A phenylalanine on one of the target's helices sat at the center of this site, with two methionines nearby and a valine-bearing strand alongside. The target was an EthD domain-containing protein from Exophiala mesophila, and the binder was a nanobody, numbered sequentially rather than by an antibody scheme. All structures were predictions, and effects on binding were computed from them, not measured.

Target sequence: MTANPGTIALHVLYPRDETSTFNLEYYLSTHMALAEKAWKEHGLLTYNVIEAPDPKSPYSIATFLTWEARGESGMDGVMAGFASELGKALAEDVPNFSNRTPAVVVGPVKASNSV

Starting nanobody: EVQLQASGGGLVQAGGSLRLSCAASGSLFRINSAAWYRQSPGKERELVAKSAGGTITYADSVKGRFTISNDAAKNTVDLQMNSLKPEDTAVYYCNAVLKYSSSRIGPYFDVWGQGTQVTVSS

A model of the two together, with the target as the first chain:
């Protein structure tokens, strides 16, 4: 397979601990709607949001996004999305639904398979 | 548009010197760590030099001849190449981990620059 398979994965993970809070209704209805608006033109393709049912999980909410790979490195689209005015607004919206800073992992998909 | 732009390649006689430069464009992304790789035709890309977390690593074949350096003010990483040999002929690529610096969420992005040709003649 090519070194750049045409997609970028972005994982956003919200920590869980004894004092963490998360407003899922706001997140799904408001924050994710803003994310679609902000990032569609920059290559956002899909996202899935899960709520971890295990109370011992170190993360309560996880969002898995895929993007078109753009530019030589593949990363130009996702980086432009973060740099846009709406992308900055998304980052600043986090306190409206979570009292924790999410962990963010982003990179080219290195392997994908259907079984 | 955030890109890594590599420059400074060219043709040089054996024993000569070249300085490669890799610049991150755009004010929102800062070089957190960086590396230079090279690739000759028909060979795999190999690490030449890496600067990360205050640690600098060189390939054995370039130790003592090449120096990697950062310039935070210019948001660049450079590779000074001295005592060049014909076997140093390759396309040189910079790679960097860029930090998004506009917010406290600051994700890190692993990006590559375009290659720049270095040709060392005997």
């Amino acid at each position: 397979m090519t070194a750049n398979p045409g997609t970028i994965a972005l994982h956003v993970l919200y920590p869980r601990d004894e004092t963490s809070t998360f407003n899922l209704e706001y997140y799904l209805s408001t924050h994710m709607a803003l994310a679609e608006k902000a990032w569609k033109e920059h290559g956002l393709l899909t996202y899935n949001v899960i709520e971890a049912p295990d109370p011992k999980s170190p993360y309560s909410i996880a969002t898995f996004l895929t993007w078109e790979a753009r530019g030589e490195s593949g990363m130009d689209g996702v980086m432009a999305g973060f740099a846009s005015e709406l992308g900055k607004a998304l980052a600043e919206d986090v306190p409206n639904f979570s009292n924790r800073t999410p962990a963010v992992v982003v990179g080219p998909v290195k392997a994908s398979n259907s079984v | 548009e955030v890109q890594l732009q590599a420059s400074g390649g060219g043709l040089v006689q054996a024993g000569g010197s070249l300085r490669l430069s890799c610049a991150a464009s755009g004010s929102l992304f800062r070089i957190n760590s960086a590396a230079w790789y090279r690739q000759s035709p028909g060979k795999e890309r190999e690490l030449v030099a890496k600067s990360a977390g205050g640690t600098i690593t060189y390939a054995d074949s370039v130790k003592g001849r090449f120096t990697i350096s950062n310039d935070a003010a210019k948001n660049t990483v450079d590779l000074q190449m001295n005592s060049l040999k014909p076997e140093d002929t390759a396309v040189y690529y910079c790679n960097a981990v860029l930090k998004y610096s506009s917010s406290r969420i600051g994700p890190y992005f692993d990006v590559w620059g375009q290659g720049t040709q270095v040709t060392v003649s005997s």

Initially, the binder's CDR3 supplied most contacts. Tyr100 lay against target Phe82 and hydrogen-bonded to its backbone, while Phe109 nestled among target Met75, Val78, Met79, Phe82 and Val106. From CDR1, Leu28 met target Ala83, and Phe29 covered Met79 and Ala83. Each variant was built on the incumbent, the best design so far, and all mutations were in the binder.

The CDR3 mutations Leu98→Met, Arg104→Ile and Pro107→Val ranked better and became the incumbent. Arg104 had only grazed target Thr101, whereas isoleucine settled against Ala91, Glu92, Val94 and Pro95. Val107 kept proline's contacts with target Phe82 and Val104 and added Val106, while position 98 still just brushed Met79. Broader nonpolar burial plausibly helped, though no mutation was tested alone.

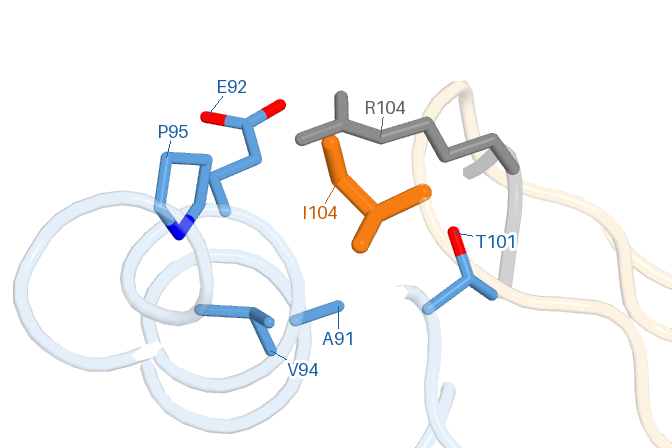
Arg104→Ile near target Ala91, Glu92, Val94 and Pro95, with the old side chain gray, the new one orange and target residues blue. Throughout, dashed lines are the polar contacts of just the one model drawn; the text follows the consensus of the predictions, so the two can differ.

Phe29→Pro, Ile105→Val and Gly106→Ile were strongly disfavored by the calculation, and no reliable pose emerged. Besides removing the CDR1 ring, they shortened Ile105, which had touched target Phe82, Ala91 and Pro102, and replaced a flexible glycine. Lost packing or loop strain could have been responsible.

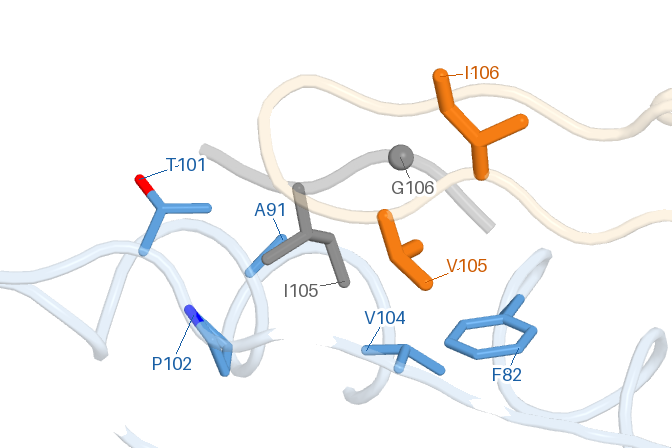
Ile105→Val and Gly106→Ile beside target Phe82, Ala91, Pro102 and Val104.

Leu28→Asp with Gly106→Ile and Val107→Thr ranked worse. The pose shifted, and Asp28 traded packing on target Ala83 for a salt bridge to Lys88. Ile106 found no stable partner, Thr107 exchanged target Phe82 and Val104 for Met79, and Ile105 left Ala91 and Pro102. The new charge pairing apparently could not repay the disturbed packing.

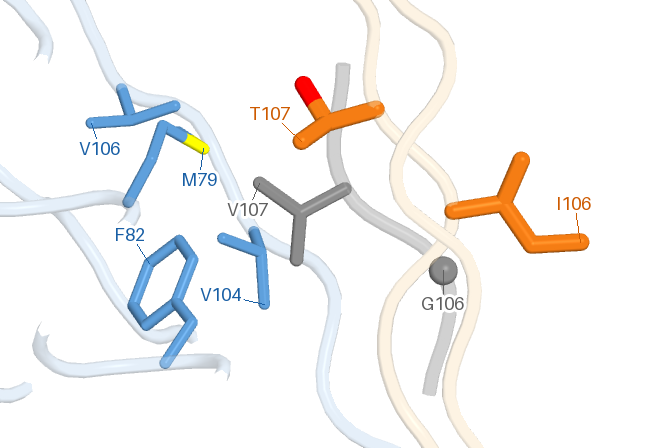
Val107→Thr and Gly106→Ile with target Met79, Phe82, Val104 and Val106.

A variant carrying Phe29→Leu, Tyr100→Val and Asp110→Lys was predicted to bind much more weakly. It could not be placed with confidence. The rings covering target Met79, Ala83 and Phe82 had given way to smaller side chains, and a charge near Ser73 had been reversed, leaving several possible causes.

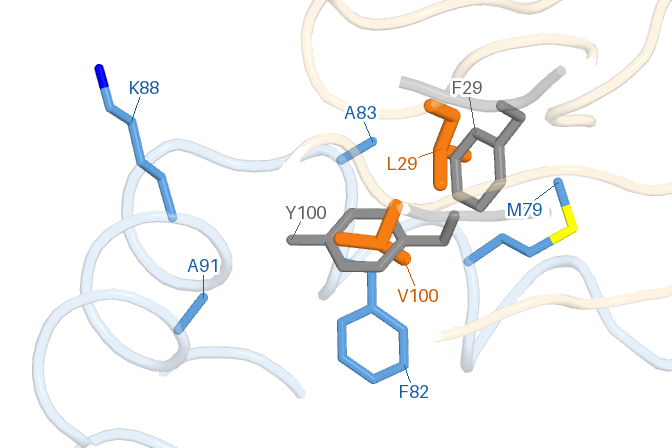
Tyr100→Val and Phe29→Leu around target Met79, Phe82 and Ala83.

Tyr100→Phe, Phe109→Tyr and Asp110→Asn ranked far worse, without a dependable pose. Though conservative, these mutations removed a hydroxyl beside target Phe82 and introduced one among Val78, Met79, Phe82 and Val106. Burying a hydroxyl without a partner is costly, which may have mattered here.

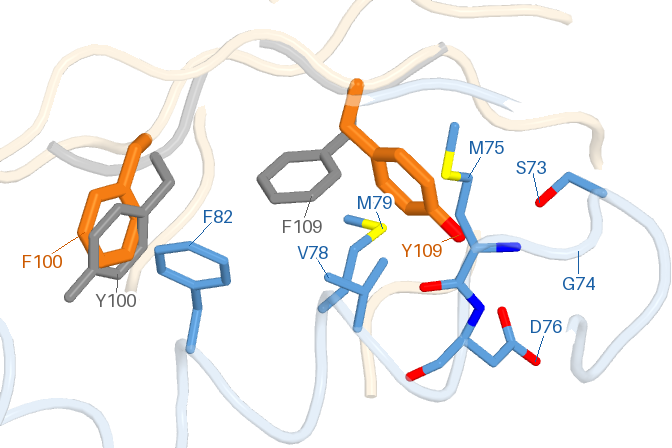
Phe109→Tyr and Tyr100→Phe laid onto the incumbent's pose, near target Met75, Val78, Met79 and Phe82.

The calculation heavily disfavored Phe29→Arg, Ile104→Val and Val111→Pro. No convincing complex formed. Arginine brought charge to the position facing target Met79 and Ala83, valine had less reach toward Ala91 and Pro95, and proline may have distorted the end of CDR3, where Val111 had touched Met79.

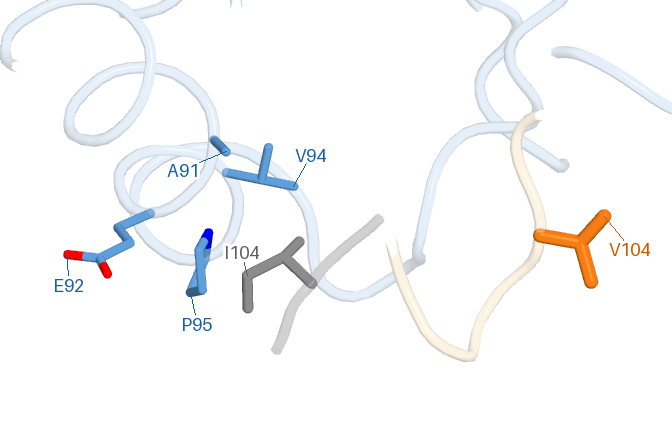
Ile104→Val laid onto the incumbent's pose, facing target Ala91, Glu92, Val94 and Pro95.

With Gly106→Trp, Phe109→Leu and Asp110→Phe, predicted binding was much weaker. The pose was too uncertain to interpret. Large rings had been added at positions that only skimmed the target, while the one seated against target Met79 and Phe82 was removed, suggesting that placement mattered more than overall hydrophobicity.

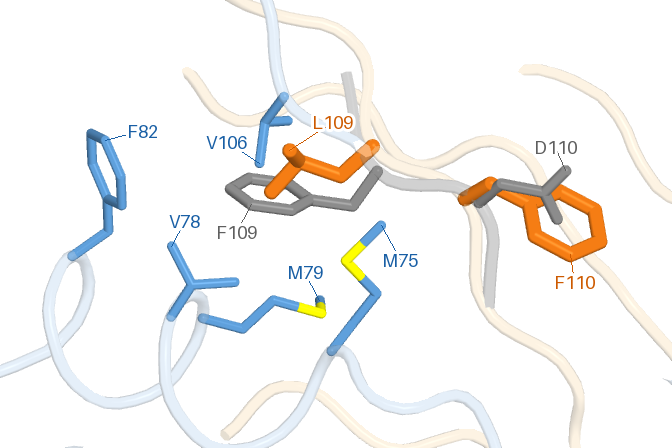
Asp110→Phe and Phe109→Leu laid onto the incumbent's pose, beside target Met75, Val78, Met79 and Phe82.

Pairing Phe109→Tyr with Val111→Met also ranked far worse and yielded no trustworthy pose. Both original residues had rested on target Met79, and both replacements were larger. Crowding or an unsatisfied hydroxyl could explain the result.

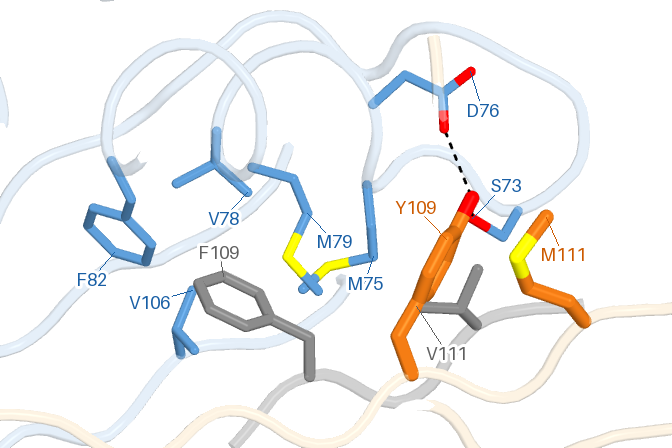
Phe109→Tyr and Val111→Met near target Met75, Val78, Met79 and Phe82.

Val107→Ile, Asp110→Leu and Val111→Ser were strongly disfavored by the calculation. Ile107 held target Phe82 and Val104 but lost Val106, and the binder's Ile104 left Ala91. Ser111 still touched target Met79, Leu110 made a backbone hydrogen bond to Ser73, and framework Arg45 paired with Glu72. These modest exchanges did not clearly explain so large a drop.

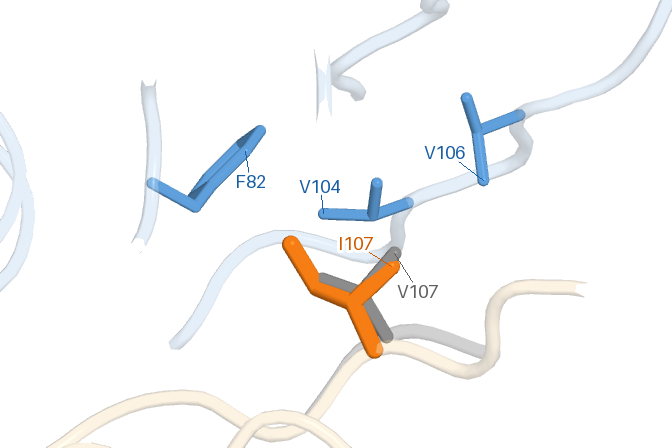
Val107→Ile against target Phe82, Val104 and Val106.

Ser102→Ile, Tyr108→Ala and Phe109→Ile ranked far below the incumbent, with no credible pose. Ser102 and Tyr108 had made only glancing contacts, with target Ala91 and Val106 respectively. Losing the broadly packed Phe109 ring was therefore a likely cause, although Tyr108 might have supported the loop.

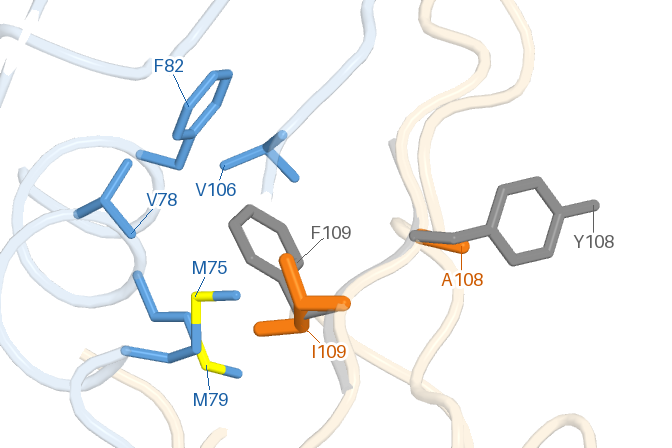
Phe109→Ile and Tyr108→Ala laid onto the incumbent's pose, with target Val78, Met79, Phe82 and Val106.

Met98→Leu, a reversion, together with Ser103→Asp was predicted to bind more tightly, and both were carried forward. Position 98 still only brushed target Met79, and neither residue at 103 held a contact. Elsewhere, Val111 gained target Met75 and Trp112 lost Ser73. The contacts offered no clear reason for the gain.

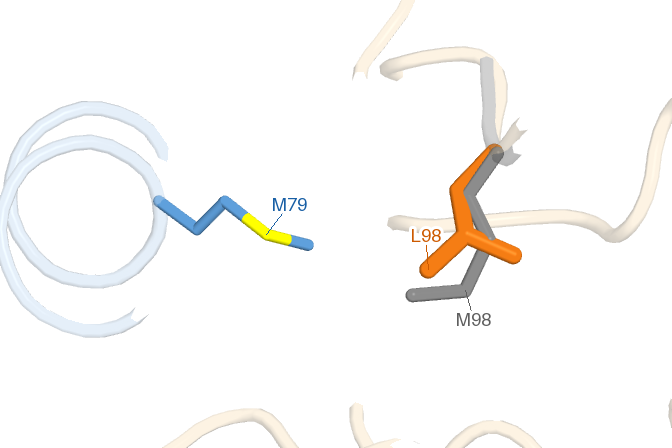
Met98→Leu beside target Met79.

Ser102→Gly plus Asp103→Lys ranked far worse. Lys103 reached target Glu92, but Gly102 lost serine's light touch on Ala91. The binder's Ile104 also came off Glu92 and Val94, and Ile105 off Phe82. Added flexibility or the reversed charge may have unseated this stretch of CDR3.

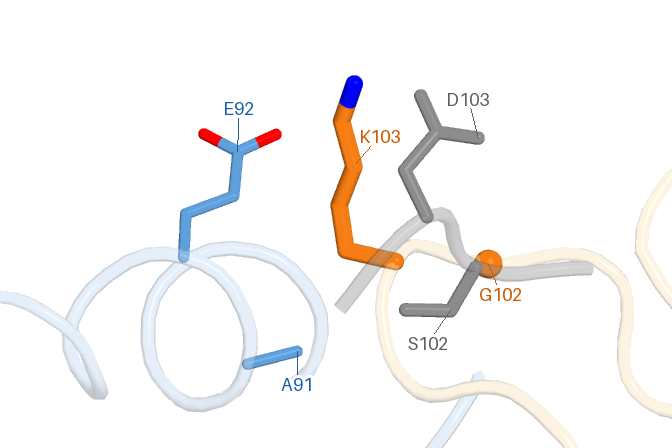
Asp103→Lys and Ser102→Gly near target Ala91 and Glu92.

Much weaker binding was predicted for Phe29→Met, Ile104→Val and Tyr108→Leu. Met29 retained target Met79 but not Ala83, and neighboring Leu28 lost Ala83 and Lys88. The new valine kept only target Val94, giving up Ala91 and Glu92, while position 108 stayed peripheral. Packing thus thinned in both loops, a probable source of the decline.

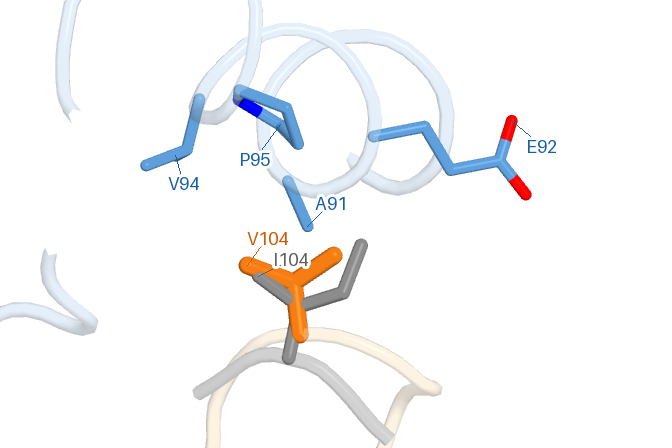
Ile104→Val with target Ala91, Glu92, Val94 and Pro95.

Phe29→Tyr, Ile104→Tyr and Phe109→Met were sharply disfavored by the calculation, and the pose was unresolved. Flexible methionine may have filled the hollow by target Met79 and Phe82 less well than a ring. The tyrosines also added bulk and polarity at positions facing target Ala83 and Val94.

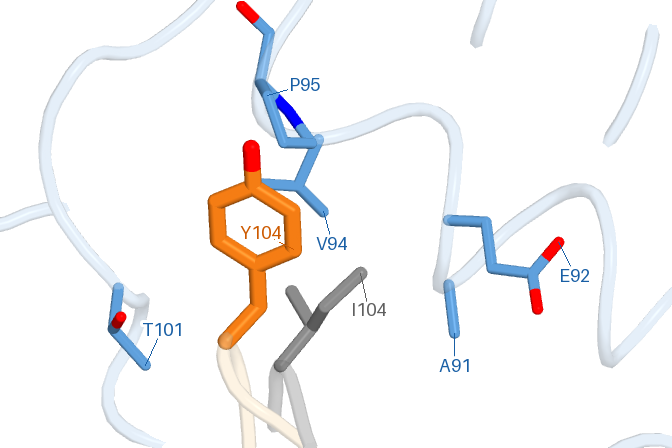
Ile104→Tyr laid onto the incumbent's pose, near target Ala91, Glu92, Val94 and Pro95.

Thr55→Ile, Ile104→His and Gly106→Pro were favored by the calculation and formed the new incumbent. His104 kept target Glu92 and Val94 and exchanged Ala91 for Pro95. Where glycine had skimmed target Val104, Pro106 lay against Thr101 and Pro102, perhaps also stiffening the loop. Position 55, in CDR2, made no lasting contact either way. Individual contributions could not be separated.

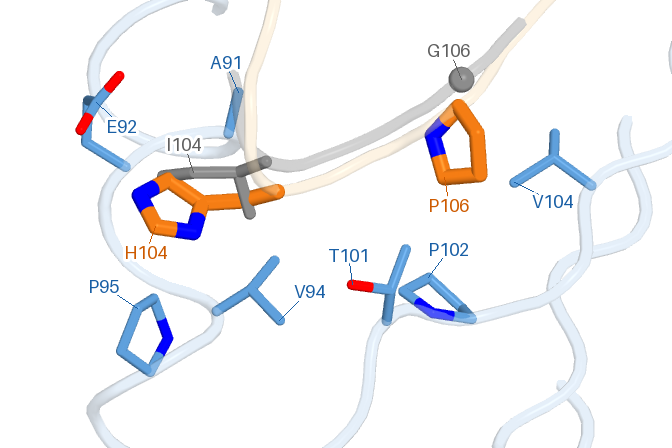
Ile104→His and Gly106→Pro among target Glu92, Val94, Pro95, Thr101 and Pro102.

Leu98→Met, Val107→Thr and Tyr108→Asp ranked far worse. Met98 now packed against target Met79, but Thr107 kept only Val104, losing Phe82 and Val106, and the binder's Pro106 left Pro102. Asp108 remained at the margin. Threonine had now lost Phe82 in both variants containing it, suggesting that its hydroxyl suited this nonpolar spot poorly.

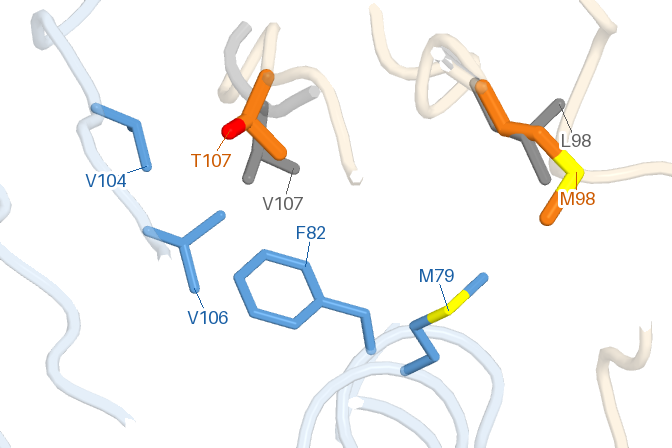
Val107→Thr and Leu98→Met with target Met79, Phe82, Val104 and Val106.

The best design overall carried Thr55→Ile, Ser103→Asp, Arg104→His, Gly106→Pro and Pro107→Val. It ranked far better than the start, and its interface was predicted with confidence.

Final nanobody: EVQLQASGGGLVQAGGSLRLSCAASGSLFRINSAAWYRQSPGKERELVAKSAGGIITYADSVKGRFTISNDAAKNTVDLQMNSLKPEDTAVYYCNAVLKYSSDHIPVYFDVWGQGTQVTVSS

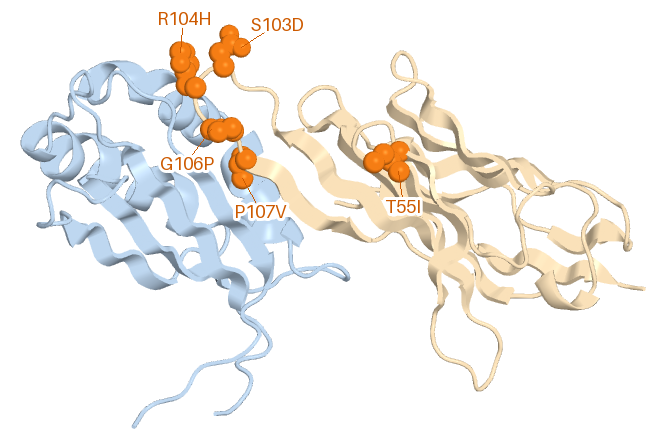
The final complex, with the target pale blue, the binder pale orange and side chains that differ from the start as orange spheres.

The predictions favored close, largely nonpolar coverage of target Phe82, Met79 and the adjoining strand. On the binder, that meant phenylalanine at 109 against target Val78, Met79, Phe82 and Val106, phenylalanine at 29 over Met79 and Ala83, and tyrosine at 100 packing and hydrogen-bonding at Phe82. Every variant replacing one of these rings ranked far worse, although always alongside other mutations. Aliphatic Leu28, Ile105, Val107 and Val111 completed the surface, with valine at 107 spanning target Phe82, Val104 and Val106. Toward the edge, favored designs had medium-sized isoleucine or histidine at 104, facing target Glu92 and Val94, and the best had proline at 106 against Thr101 and Pro102.

The calculations argued against shrinking the aromatic anchors, adding hydroxyls at binder positions 107 or 109, putting valine at 104 or large side chains at 106, and trading nonpolar packing for peripheral salt bridges.